# Substitutions in an antibody Fv against a cyanobacterial FHA domain-containing protein

Target, an FHA domain-containing protein from Cyanobacteriota: MLVELRDAGSGTLLNRVQLDDPPHPGSWLELDGICYLIMQRQHRYSLKGGAYQLSAVALVVKPQSRPVDAKYWRHGWVIGDPTCRFNALSPLLRCVVWPDGPCGECSHFEAR

Starting Fv, with VH and VL each numbered sequentially: VH: DVQLQESGPSLVKPSQTLSLTCSVTGDDISLIYWSWIRKFPGNRLEYMGYVDYDGNAYYNPSLKSRISITRDTSKNQYYLDLNSVTTEDTATYYCANELFDYWGQGTLVTVSA VL: DIVLTQSPATLSVTPGNSVSLSCRASQSVGVLLHWYQQKSHESPRLLIKAYNVLASGIPSRFSGSGSGTDFTLSINSVETEDFGMYFCQQTKTKNYTFGGGTKLEIK

Co-folded model of the target and the binder:
């Protein structure tokens, strides 16, 4: 499907691209050598002939490198070691204890 | 294939309103934002503003009191009105799509008595 | 407003040589810095989007680099068709701004 990529901060249209399966919030998308974190997926509808029809799909994105220790774990992307008790289990934050990482050098690790 | 074409007067007298039309083919103007840009003598470019997919406009603050950008989705056209022009508004005016990968040919508007 | 300062204002080059054009932003624009070429009597032509991505149909002798506040457009082995004006633009904020331009001319 044809989707828009829009910058989260400015709302600027960055691209209109054909995607077979548009990603969901919390994952990354690489296009034309630029890595984007998907913040939101929006659907726009317009009224045509008395019925609402989907007129656009937009991905609200931030140009952001995927952390080297980002991985898909169970049901979503995480950063660092998801077996650590303090891991946020989130693509946005490694943990609150040592958010910059790396987890391999962390003295606060506790198994979950 | 997207094409944009500016049209309107090439000469406008001071204090009058400059009115331009951008005609778009190959895309639906209701789907993205559409912009006006002008280039002054001396090669300075100024972003003037846009109309968004809901028909709302953003204007450059330096022009806010004098500018209006509107559209007619049934004609696939959008418009620039610049009120109370002076000789300082003499420029080449361009329309462009939101990605700025398609521009009109530009139209020179001279403001002169 | 984000001020974009381009240097040099004019750059004279012999065809076949390589050049670099500078654009410096008064505050970070992230990756939202774009480059345009404009030849006499033509509309601006998008060369580079998002600081380093070639626009469709642009020769590979053009490249972009930089980040945040300091950006460079490089032209490897300048051809006679490359002479003209070059502008940078930011779209980080809604009030998009352009640099003052660099004129690339034959030496």
């Amino acid at each position: 499907m044809l989707v828009e990529l829009r910058d989260a901060g400015s709302g600027t249209l960055l691209n209109r691209v054909q995607l077979d399966d548009p990603p969901h919030p919390g994952s990354w998308l690489e296009l034309d050598g630029i890595c984007y974190l998907i913040m939101q997926r929006q659907h726009r509808y317009s009224l045509k002939g008395g019925a609402y029809q989907l007129s656009a799909v937009a991905l609200v994105v931030k140009p952001q490198s995927r952390p080297v220790d980002a991985k898909y774990w169970r049901h979503g992307w995480v950063i660092g070691d998801p077996t650590c008790r303090f891991n946020a289990l989130s693509p946005l934050l490694r943990c609150v204890v040592w958010p910059d990482g790396p987890c391999g050098e962390c003295s606060h690790f506790e198994a979950r | 294939d997207v094409q944009l074409q500016e049209s309107g007067p090439s000469l406008v007298k001071p204090s009058q309103t400059l009115s331009l039309t951008c005609s778009v083919t190959g895309d639906d103007i209701s789907l993205i934002y559409w912009s006006w840009i002008r280039k002054f003598p001396g090669n300075r470019l100024e972003y003037m503003g846009y109309v968004d997919y809901d028909g709302n406009a953003y204007y450059n603050p330096s022009l806010k009191s004098r500018i209006s950008i509107t559209r007619d989705t049934s004609k696939n056209q959008y418009y620039l009105d610049l009120n109370s022009v002076t000789t300082e508004d003499t420029a080449t005016y361009y329309c462009a799509n939101e990605l700025f990968d398609y521009w009109g040919q530009g139209t020179l508007v001279t403001v002169s008595a | 407003d984000i001020v974009l300062t381009q240097s040099p204002a004019t750059l004279s080059v012999t065809p076949g040589n390589s050049v670099s054009l500078s654009c410096r932003a008064s505050q970070s624009v992230g990756v939202l810095l774009h480059w345009y070429q404009q030849k006499s009597h033509e509309s601006p032509r998008l060369l580079i989007k998002a600081y380093n991505v070639l626009a469709s149909g642009i020769p590979s002798r053009f490249s972009g680099s930089g980040s945040g506040t300091d950006f460079t457009l490089s032209i490897n082995s300048v051809e006679t068709e490359d002479f003209g004006m070059y502008f940078c633009q930011q779209t980080k904020t809604k009030n998009y701004t352009f640099g003052g331009g660099t004129k690339l001319e034959i030496k």

Nothing here is measured in a lab: every structure and every outcome is a computed prediction.

## 1. E to D at VH position 98

This substitution shortens an acidic side chain in CDR-H3. The starting design has no reliable pose, so E98 has no contacts to assign. Against the start, the variant is predicted to bind more weakly. Its pose is also uncertain, leaving no structural explanation, and E98 stays.

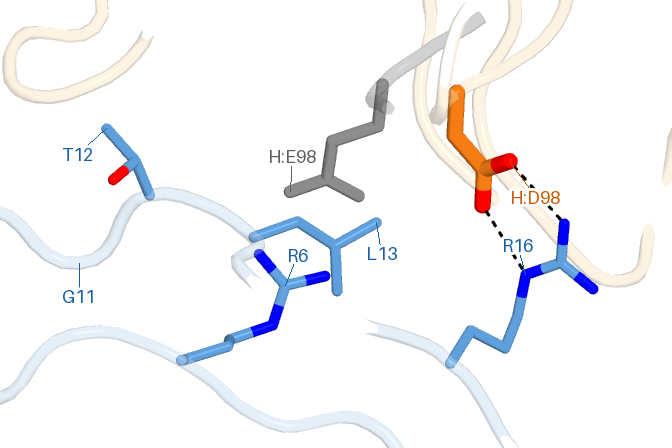
E to D at VH position 98 near target R6, T12, L13 and R16, with the old side chain gray, the new one orange and target residues blue. The close-ups each come from a single predicted structure, whose polar contacts are dashed; the discussion ignores those that don't recur across predictions.

## 2. Y to K at VL position 96

In CDR-L3, a flexible, positive side chain replaces an aromatic one whose contacts are likewise unknown. Predicted affinity increases greatly over the start, and this becomes the working design. The Fv now adopts a credible pose, yet K96 only grazes target T12. So small a contact does not explain the gain, which may be indirect.

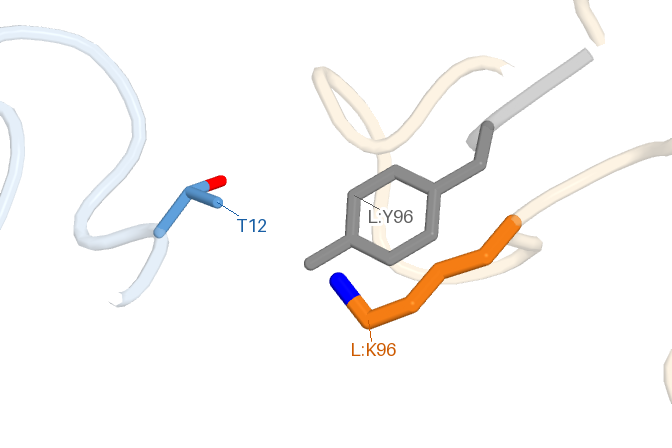
Y to K at VL position 96, with target T12.

## 3. L to I at VH position 99

L99 in CDR-H3 rests against target L13, L14 and N15, and isoleucine moves its branch closer to the backbone. Put simply, the modelled binder sticks much less tightly than the working design. The pose becomes unreliable. Since the two residues are similar in size and hydrophobicity, shape probably matters here, and L99 stays.

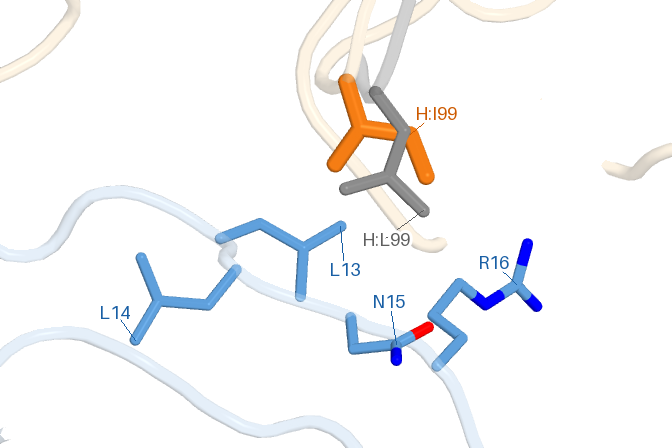
L to I at VH position 99, with target L13, L14, N15 and R16.

## 4. Y to E at VH position 53

Y53 in CDR-H2 packs against target R44, and glutamate offers that arginine an opposite charge. With this substitution, affinity is expected to fall sharply. No dependable pose remains. A broad ring can lie along an arginine side chain, and charge alone apparently cannot replace that contact. Y53 is kept.

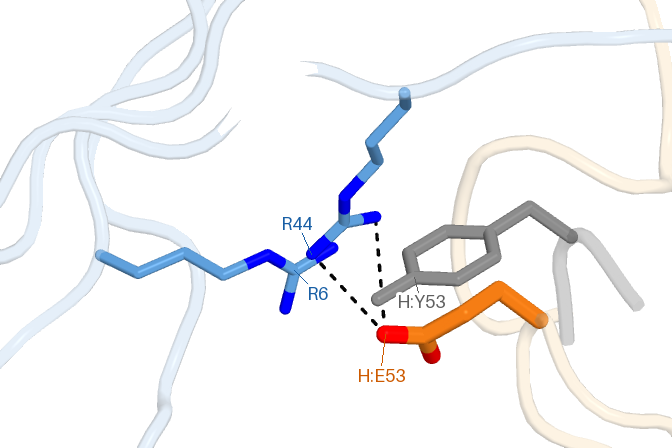
Y to E at VH position 53, with target R6 and R44.

## 5. Y to R at VH position 53

The same tyrosine, lying against target R44, now gives way to a positive residue. Compared with the working design, the variant is predicted to bind more weakly.

R53 forms a salt bridge with target E4, and VH D54 gains one with target R44. However, R53 sits near the like charges of target R6 and R44, and VH L31 loses its backbone hydrogen bond to R44. These costs, along with the missing ring, probably outweigh the new bridges. Y53 stays.

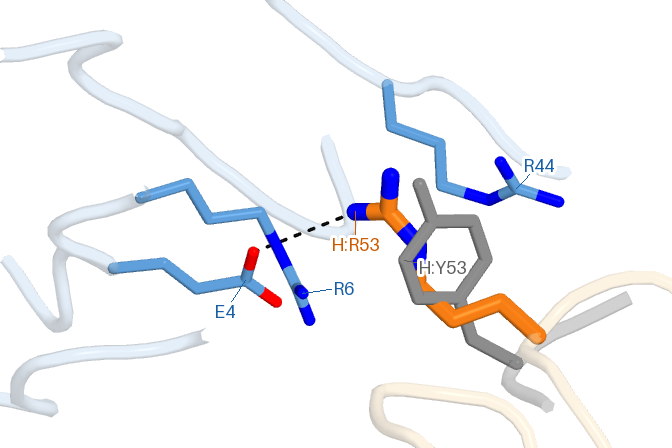
Y to R at VH position 53, with target E4, R6 and R44.

## 6. Y to N at VH position 33

Y33 in CDR-H1 just brushes target R6, and asparagine is smaller and more polar. Predicted affinity is roughly maintained. N33 makes no lasting contact with the target, suggesting that the ring contributes little. With nothing gained, the working design keeps Y33.

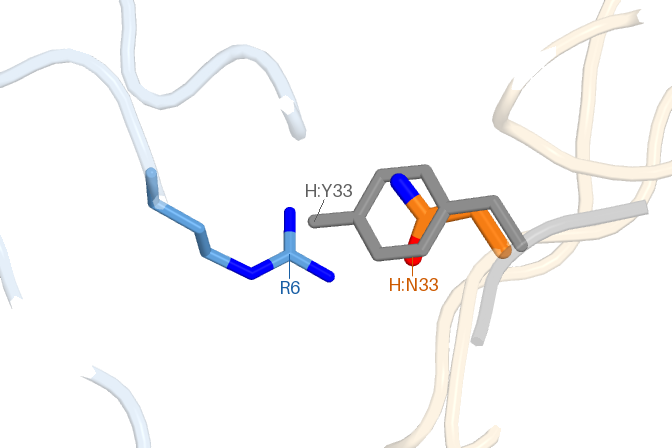
Y to N at VH position 33, with target R6.

## 7. E to S at VH position 98

In the working design, E98 forms a salt bridge with target R6 and packs against target L13. Serine is short and neutral. In the model, this binder holds the target far less tightly, and its pose is no longer trustworthy. Since aspartate also fared worse in the starting design, the position probably needs glutamate's reach, and not just an acidic group. E98 stays.

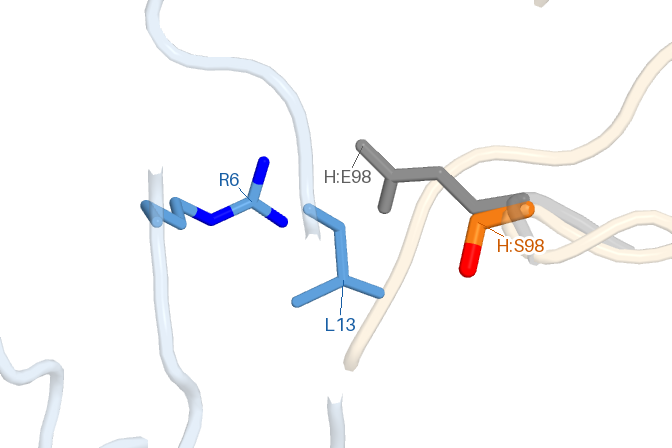
E to S at VH position 98, with the variant laid onto the earlier pose beside target R6 and L13.

## 8. D to Y at VH position 27

D27 in CDR-H1 makes a salt bridge with target R16, and tyrosine replaces its charge with a bulky ring. Affinity is expected to drop steeply. The variant cannot be placed with confidence, which suggests that the charge pair helps anchor VH, although the added bulk may also hurt. D27 is retained.

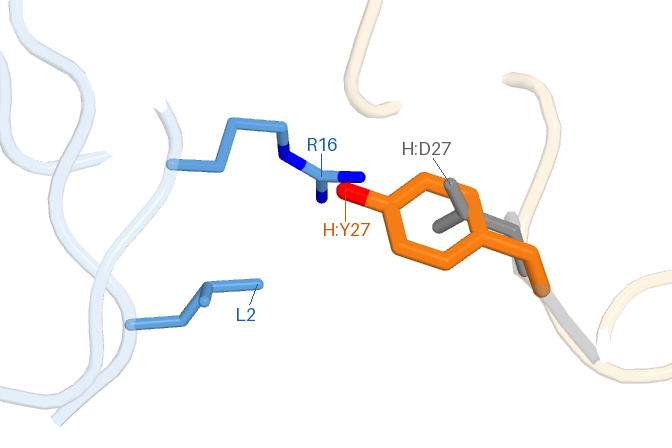
D to Y at VH position 27, with the variant laid onto the earlier pose beside target L2 and R16.

## 9. K to S at VL position 96

K96, in only glancing contact with target T12, is cut back to serine. Against the working design, the variant is predicted to bind far more weakly, and it has no reliable pose. Neither a large ring nor a small polar group does what lysine does here. Its charge or length may support the surrounding loops, but the contacts do not show how. K96 stays.

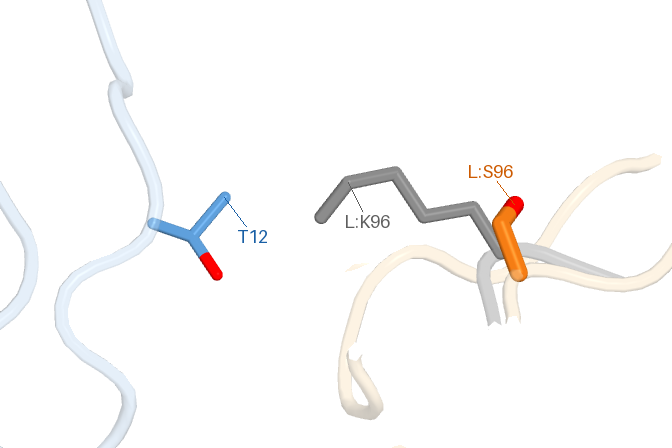
K to S at VL position 96, with target T12.

## 10. L to F at VL position 32

L32 in CDR-L1 sits against target T12, and phenylalanine is a larger, more rigid hydrophobic residue. Computed affinity decreases relative to the working design. F32 keeps the T12 contact and also reaches target D7 and L14. Touching more of the target need not mean fitting it better, and the ring may crowd this spot. L32 is kept.

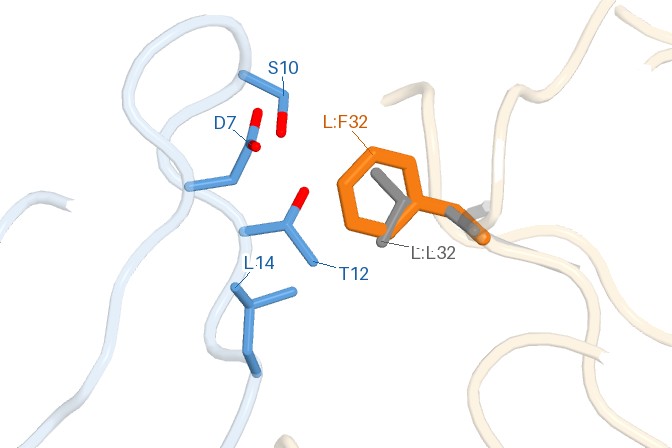
L to F at VL position 32, with target D7, S10, T12 and L14.

## 11. N to K at VL position 52

N52 in CDR-L2 has no consistent contact with the target, and lysine is longer and positively charged. The binder is predicted to stick more tightly, and this becomes the working design.

K52 hydrogen-bonds to the backbone of target G33 and packs against target I34. Meanwhile, VL V31 gains contact with target P63, and VL L32 with target D7 and L14. Lysine's reach seems to provide a new foothold that settles VL against the surface.

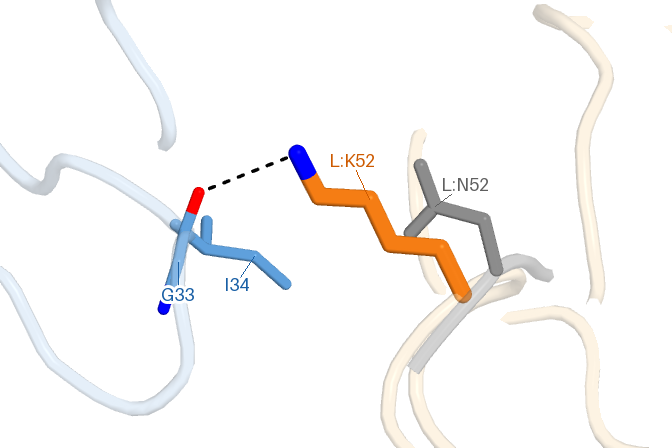
N to K at VL position 52, with target G33 and I34.

## 12. I to Q at VH position 32

I32 in CDR-H1 packs against target R16, and glutamine makes the position polar. Affinity is expected to decrease. Q32 only skims R16. Arginine has a hydrocarbon stem beneath its charged tip, and isoleucine probably makes the better partner for it. I32 stays.

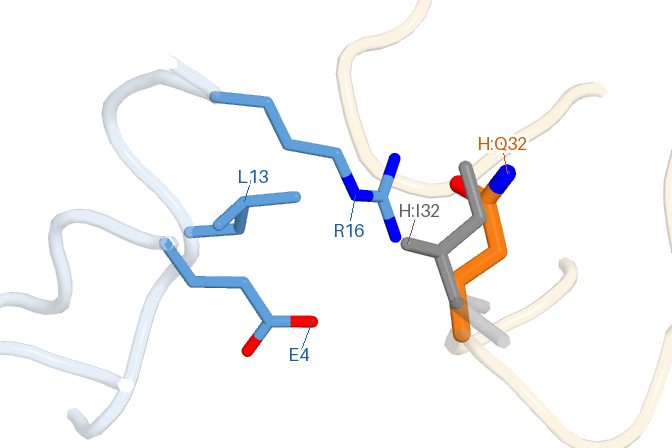
I to Q at VH position 32, with target E4, L13 and R16.

## 13. Y to E at VH position 53

This substitution returns in a working design that now carries VL K52, with Y53 still lying against target R44. The variant is predicted to bind much more weakly than that design.

This time a pose is available: E53 packs against R44 and forms a salt bridge with it, while VL K52 loses its packing on target I34. Even a completed charge pair seems a poor trade for the ring, perhaps because removing water from charged groups is costly. Y53 is kept.

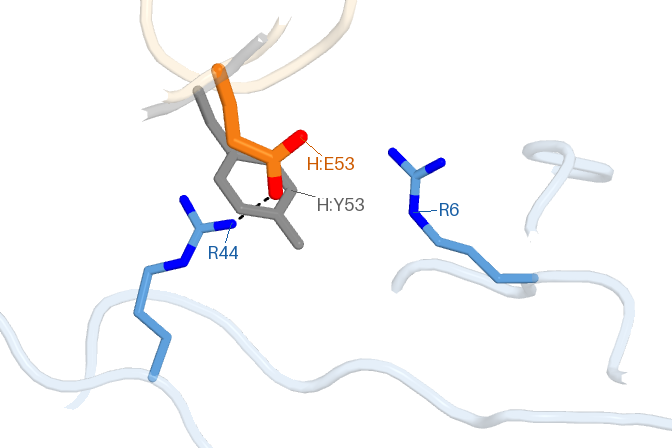
Y to E at VH position 53 in the design carrying VL K52, with target R6 and R44.

## 14. V to Y at VL position 31

V31 in CDR-L1 touches target P63, and tyrosine brings a larger ring tipped with a hydroxyl. Predicted affinity increases, and the variant becomes the working design.

Y31 packs against target D7, L14, Y36 and P63 and hydrogen-bonds to D7, while VL L32 gives up its contact with L14. Tyrosine likely suits this mixed patch because its ring covers nonpolar surface and its hydroxyl can pair with the aspartate.

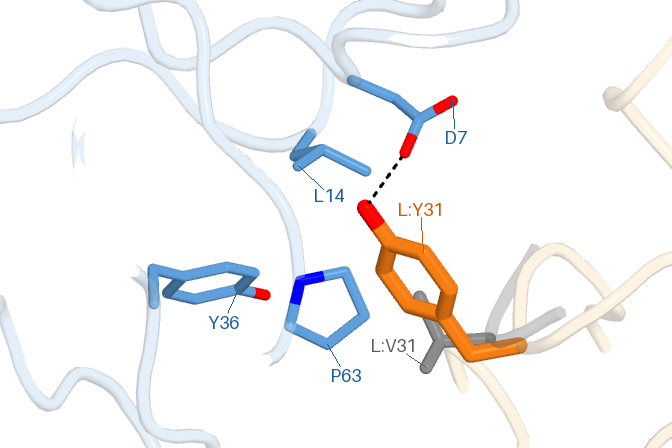
V to Y at VL position 31, with target D7, L14, Y36 and P63.

## 15. L to Y at VL position 32

Next to Y31, L32 now rests against target D7 and T12. With tyrosine here as well, the modelled binder sticks far less tightly.

Y32 hydrogen-bonds to D7 and packs against D7 and target L14, and VL Y31 loses those very contacts. New packing appears elsewhere (VL Y31 on target I34, VH I32 on target L13, VH Y53 on target R6) without making up the loss. The two rings appear to compete for one patch. As with phenylalanine, an aromatic residue seems too bulky here, so L32 stays.

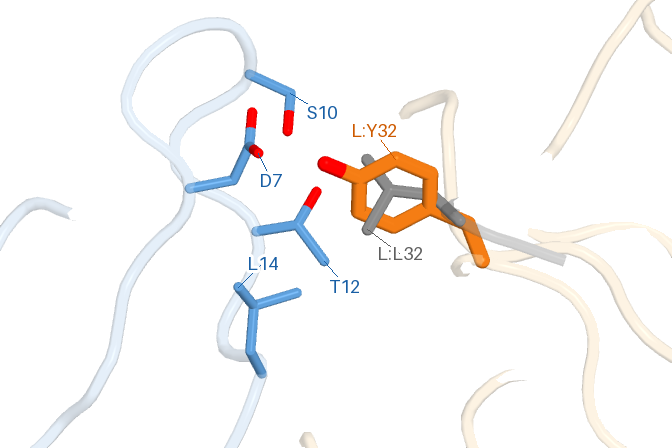
L to Y at VL position 32, with target D7, S10, T12 and L14.

## 16. L to K at VH position 31

L31 in CDR-H1 makes a backbone hydrogen bond to target R44 and packs against target S55. With lysine in its place, affinity is expected to stay about the same. K31 preserves the R44 bond and adds one to the backbone of S55, but approaches the like charge of target K48. These effects may cancel, and the working design keeps L31.

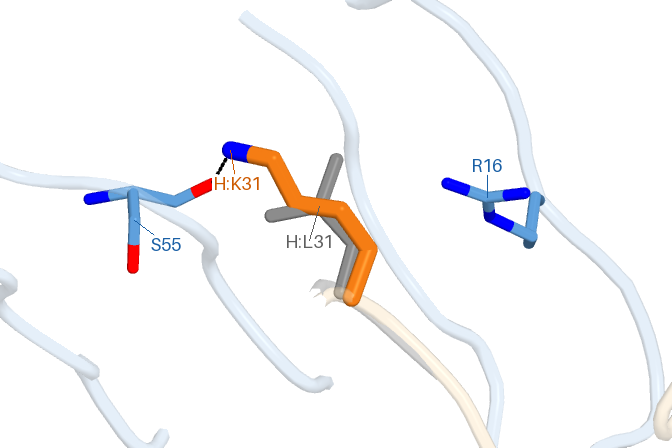
L to K at VH position 31, with target R16 and S55.

## 17. L to V at VH position 31

The same leucine, in contact with target R44 and S55, is shortened to valine. The variant and the working design are predicted to bind about equally. V31 loses the S55 packing but keeps the backbone bond to R44. Leucine, lysine and valine all make that bond, which probably explains the tolerance. L31 stays.

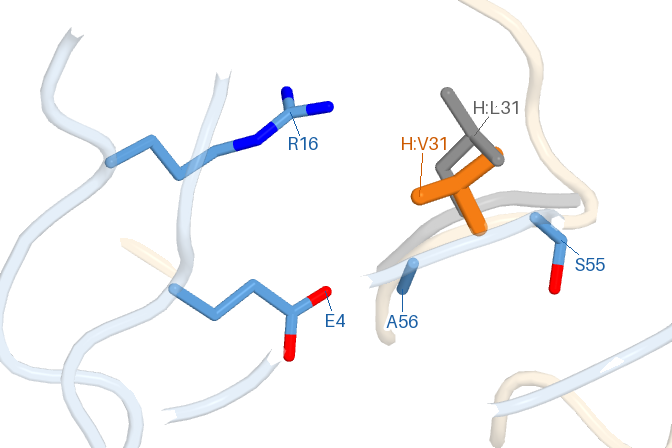
L to V at VH position 31, with target E4, R16, S55 and A56.

## 18. K to E at VL position 92

K92 in CDR-L3 lightly touches target S10, and glutamate reverses its charge. Computed affinity is essentially maintained. E92 lies near the like charge of target D7, while VL T91 gains hydrogen bonding and packing with target T12. The two changes may offset each other, and K92 is retained.

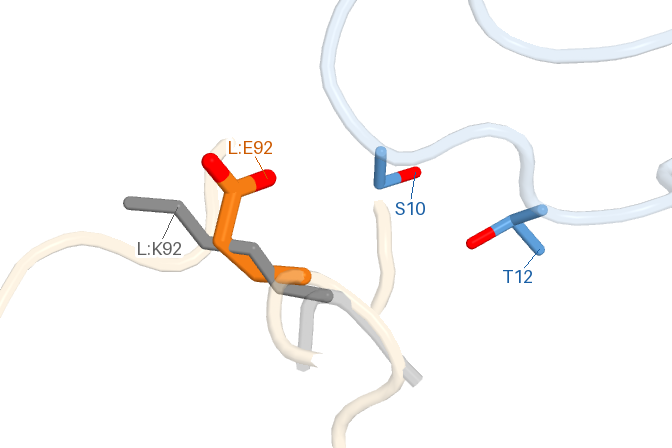
K to E at VL position 92, with target S10 and T12.

## What the predictions favor

The best design overall is design 14, which combines Y to K at position 96, N to K at position 52 and V to Y at position 31, all in VL. It has a confidently modelled interface and is predicted to bind far better than the start.

Its sequence: VH: DVQLQESGPSLVKPSQTLSLTCSVTGDDISLIYWSWIRKFPGNRLEYMGYVDYDGNAYYNPSLKSRISITRDTSKNQYYLDLNSVTTEDTATYYCANELFDYWGQGTLVTVSA VL: DIVLTQSPATLSVTPGNSVSLSCRASQSVGYLLHWYQQKSHESPRLLIKAYKVLASGIPSRFSGSGSGTDFTLSINSVETEDFGMYFCQQTKTKNKTFGGGTKLEIK

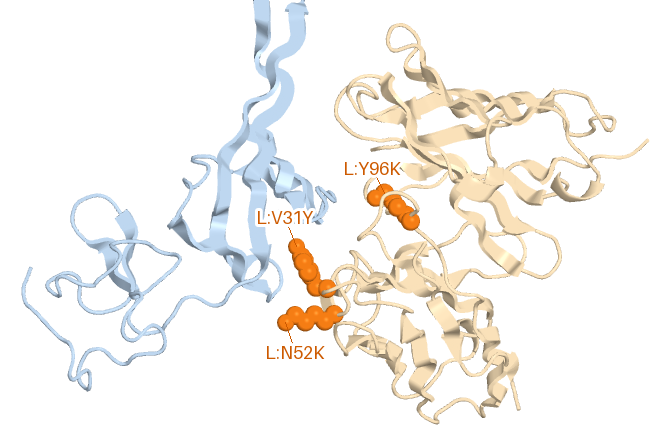
The whole complex, with the target pale blue, the binder pale orange and the side chains that differ from the start as orange spheres.

On VH, the predictions favor acidic residues at D27 and E98, paired with target R16 and R6. They also favor leucine at 99 along target L13 to R16, hydrophobic I32 against R16 and aromatic Y53 against target R44. VH position 31, which bonds through its backbone, and position 33 tolerate the substitutions tried.

On VL, they favor tyrosine at 31 over target D7, L14, Y36 and P63, with the smaller L32 beside it, and lysine at 52 reaching target G33 and I34. Lysine at 96 matters greatly, although its contacts do not reveal why. V53 adds packing on target D32 and I34, and T91 a backbone hydrogen bond to target T12, but neither is varied here.

The substitutions to avoid, by these predictions, are those that shorten or neutralize the VH acids, reshape VH L99, make VH I32 polar, trade VH Y53 for a charge, put a ring at VL position 32, or give up VL K96.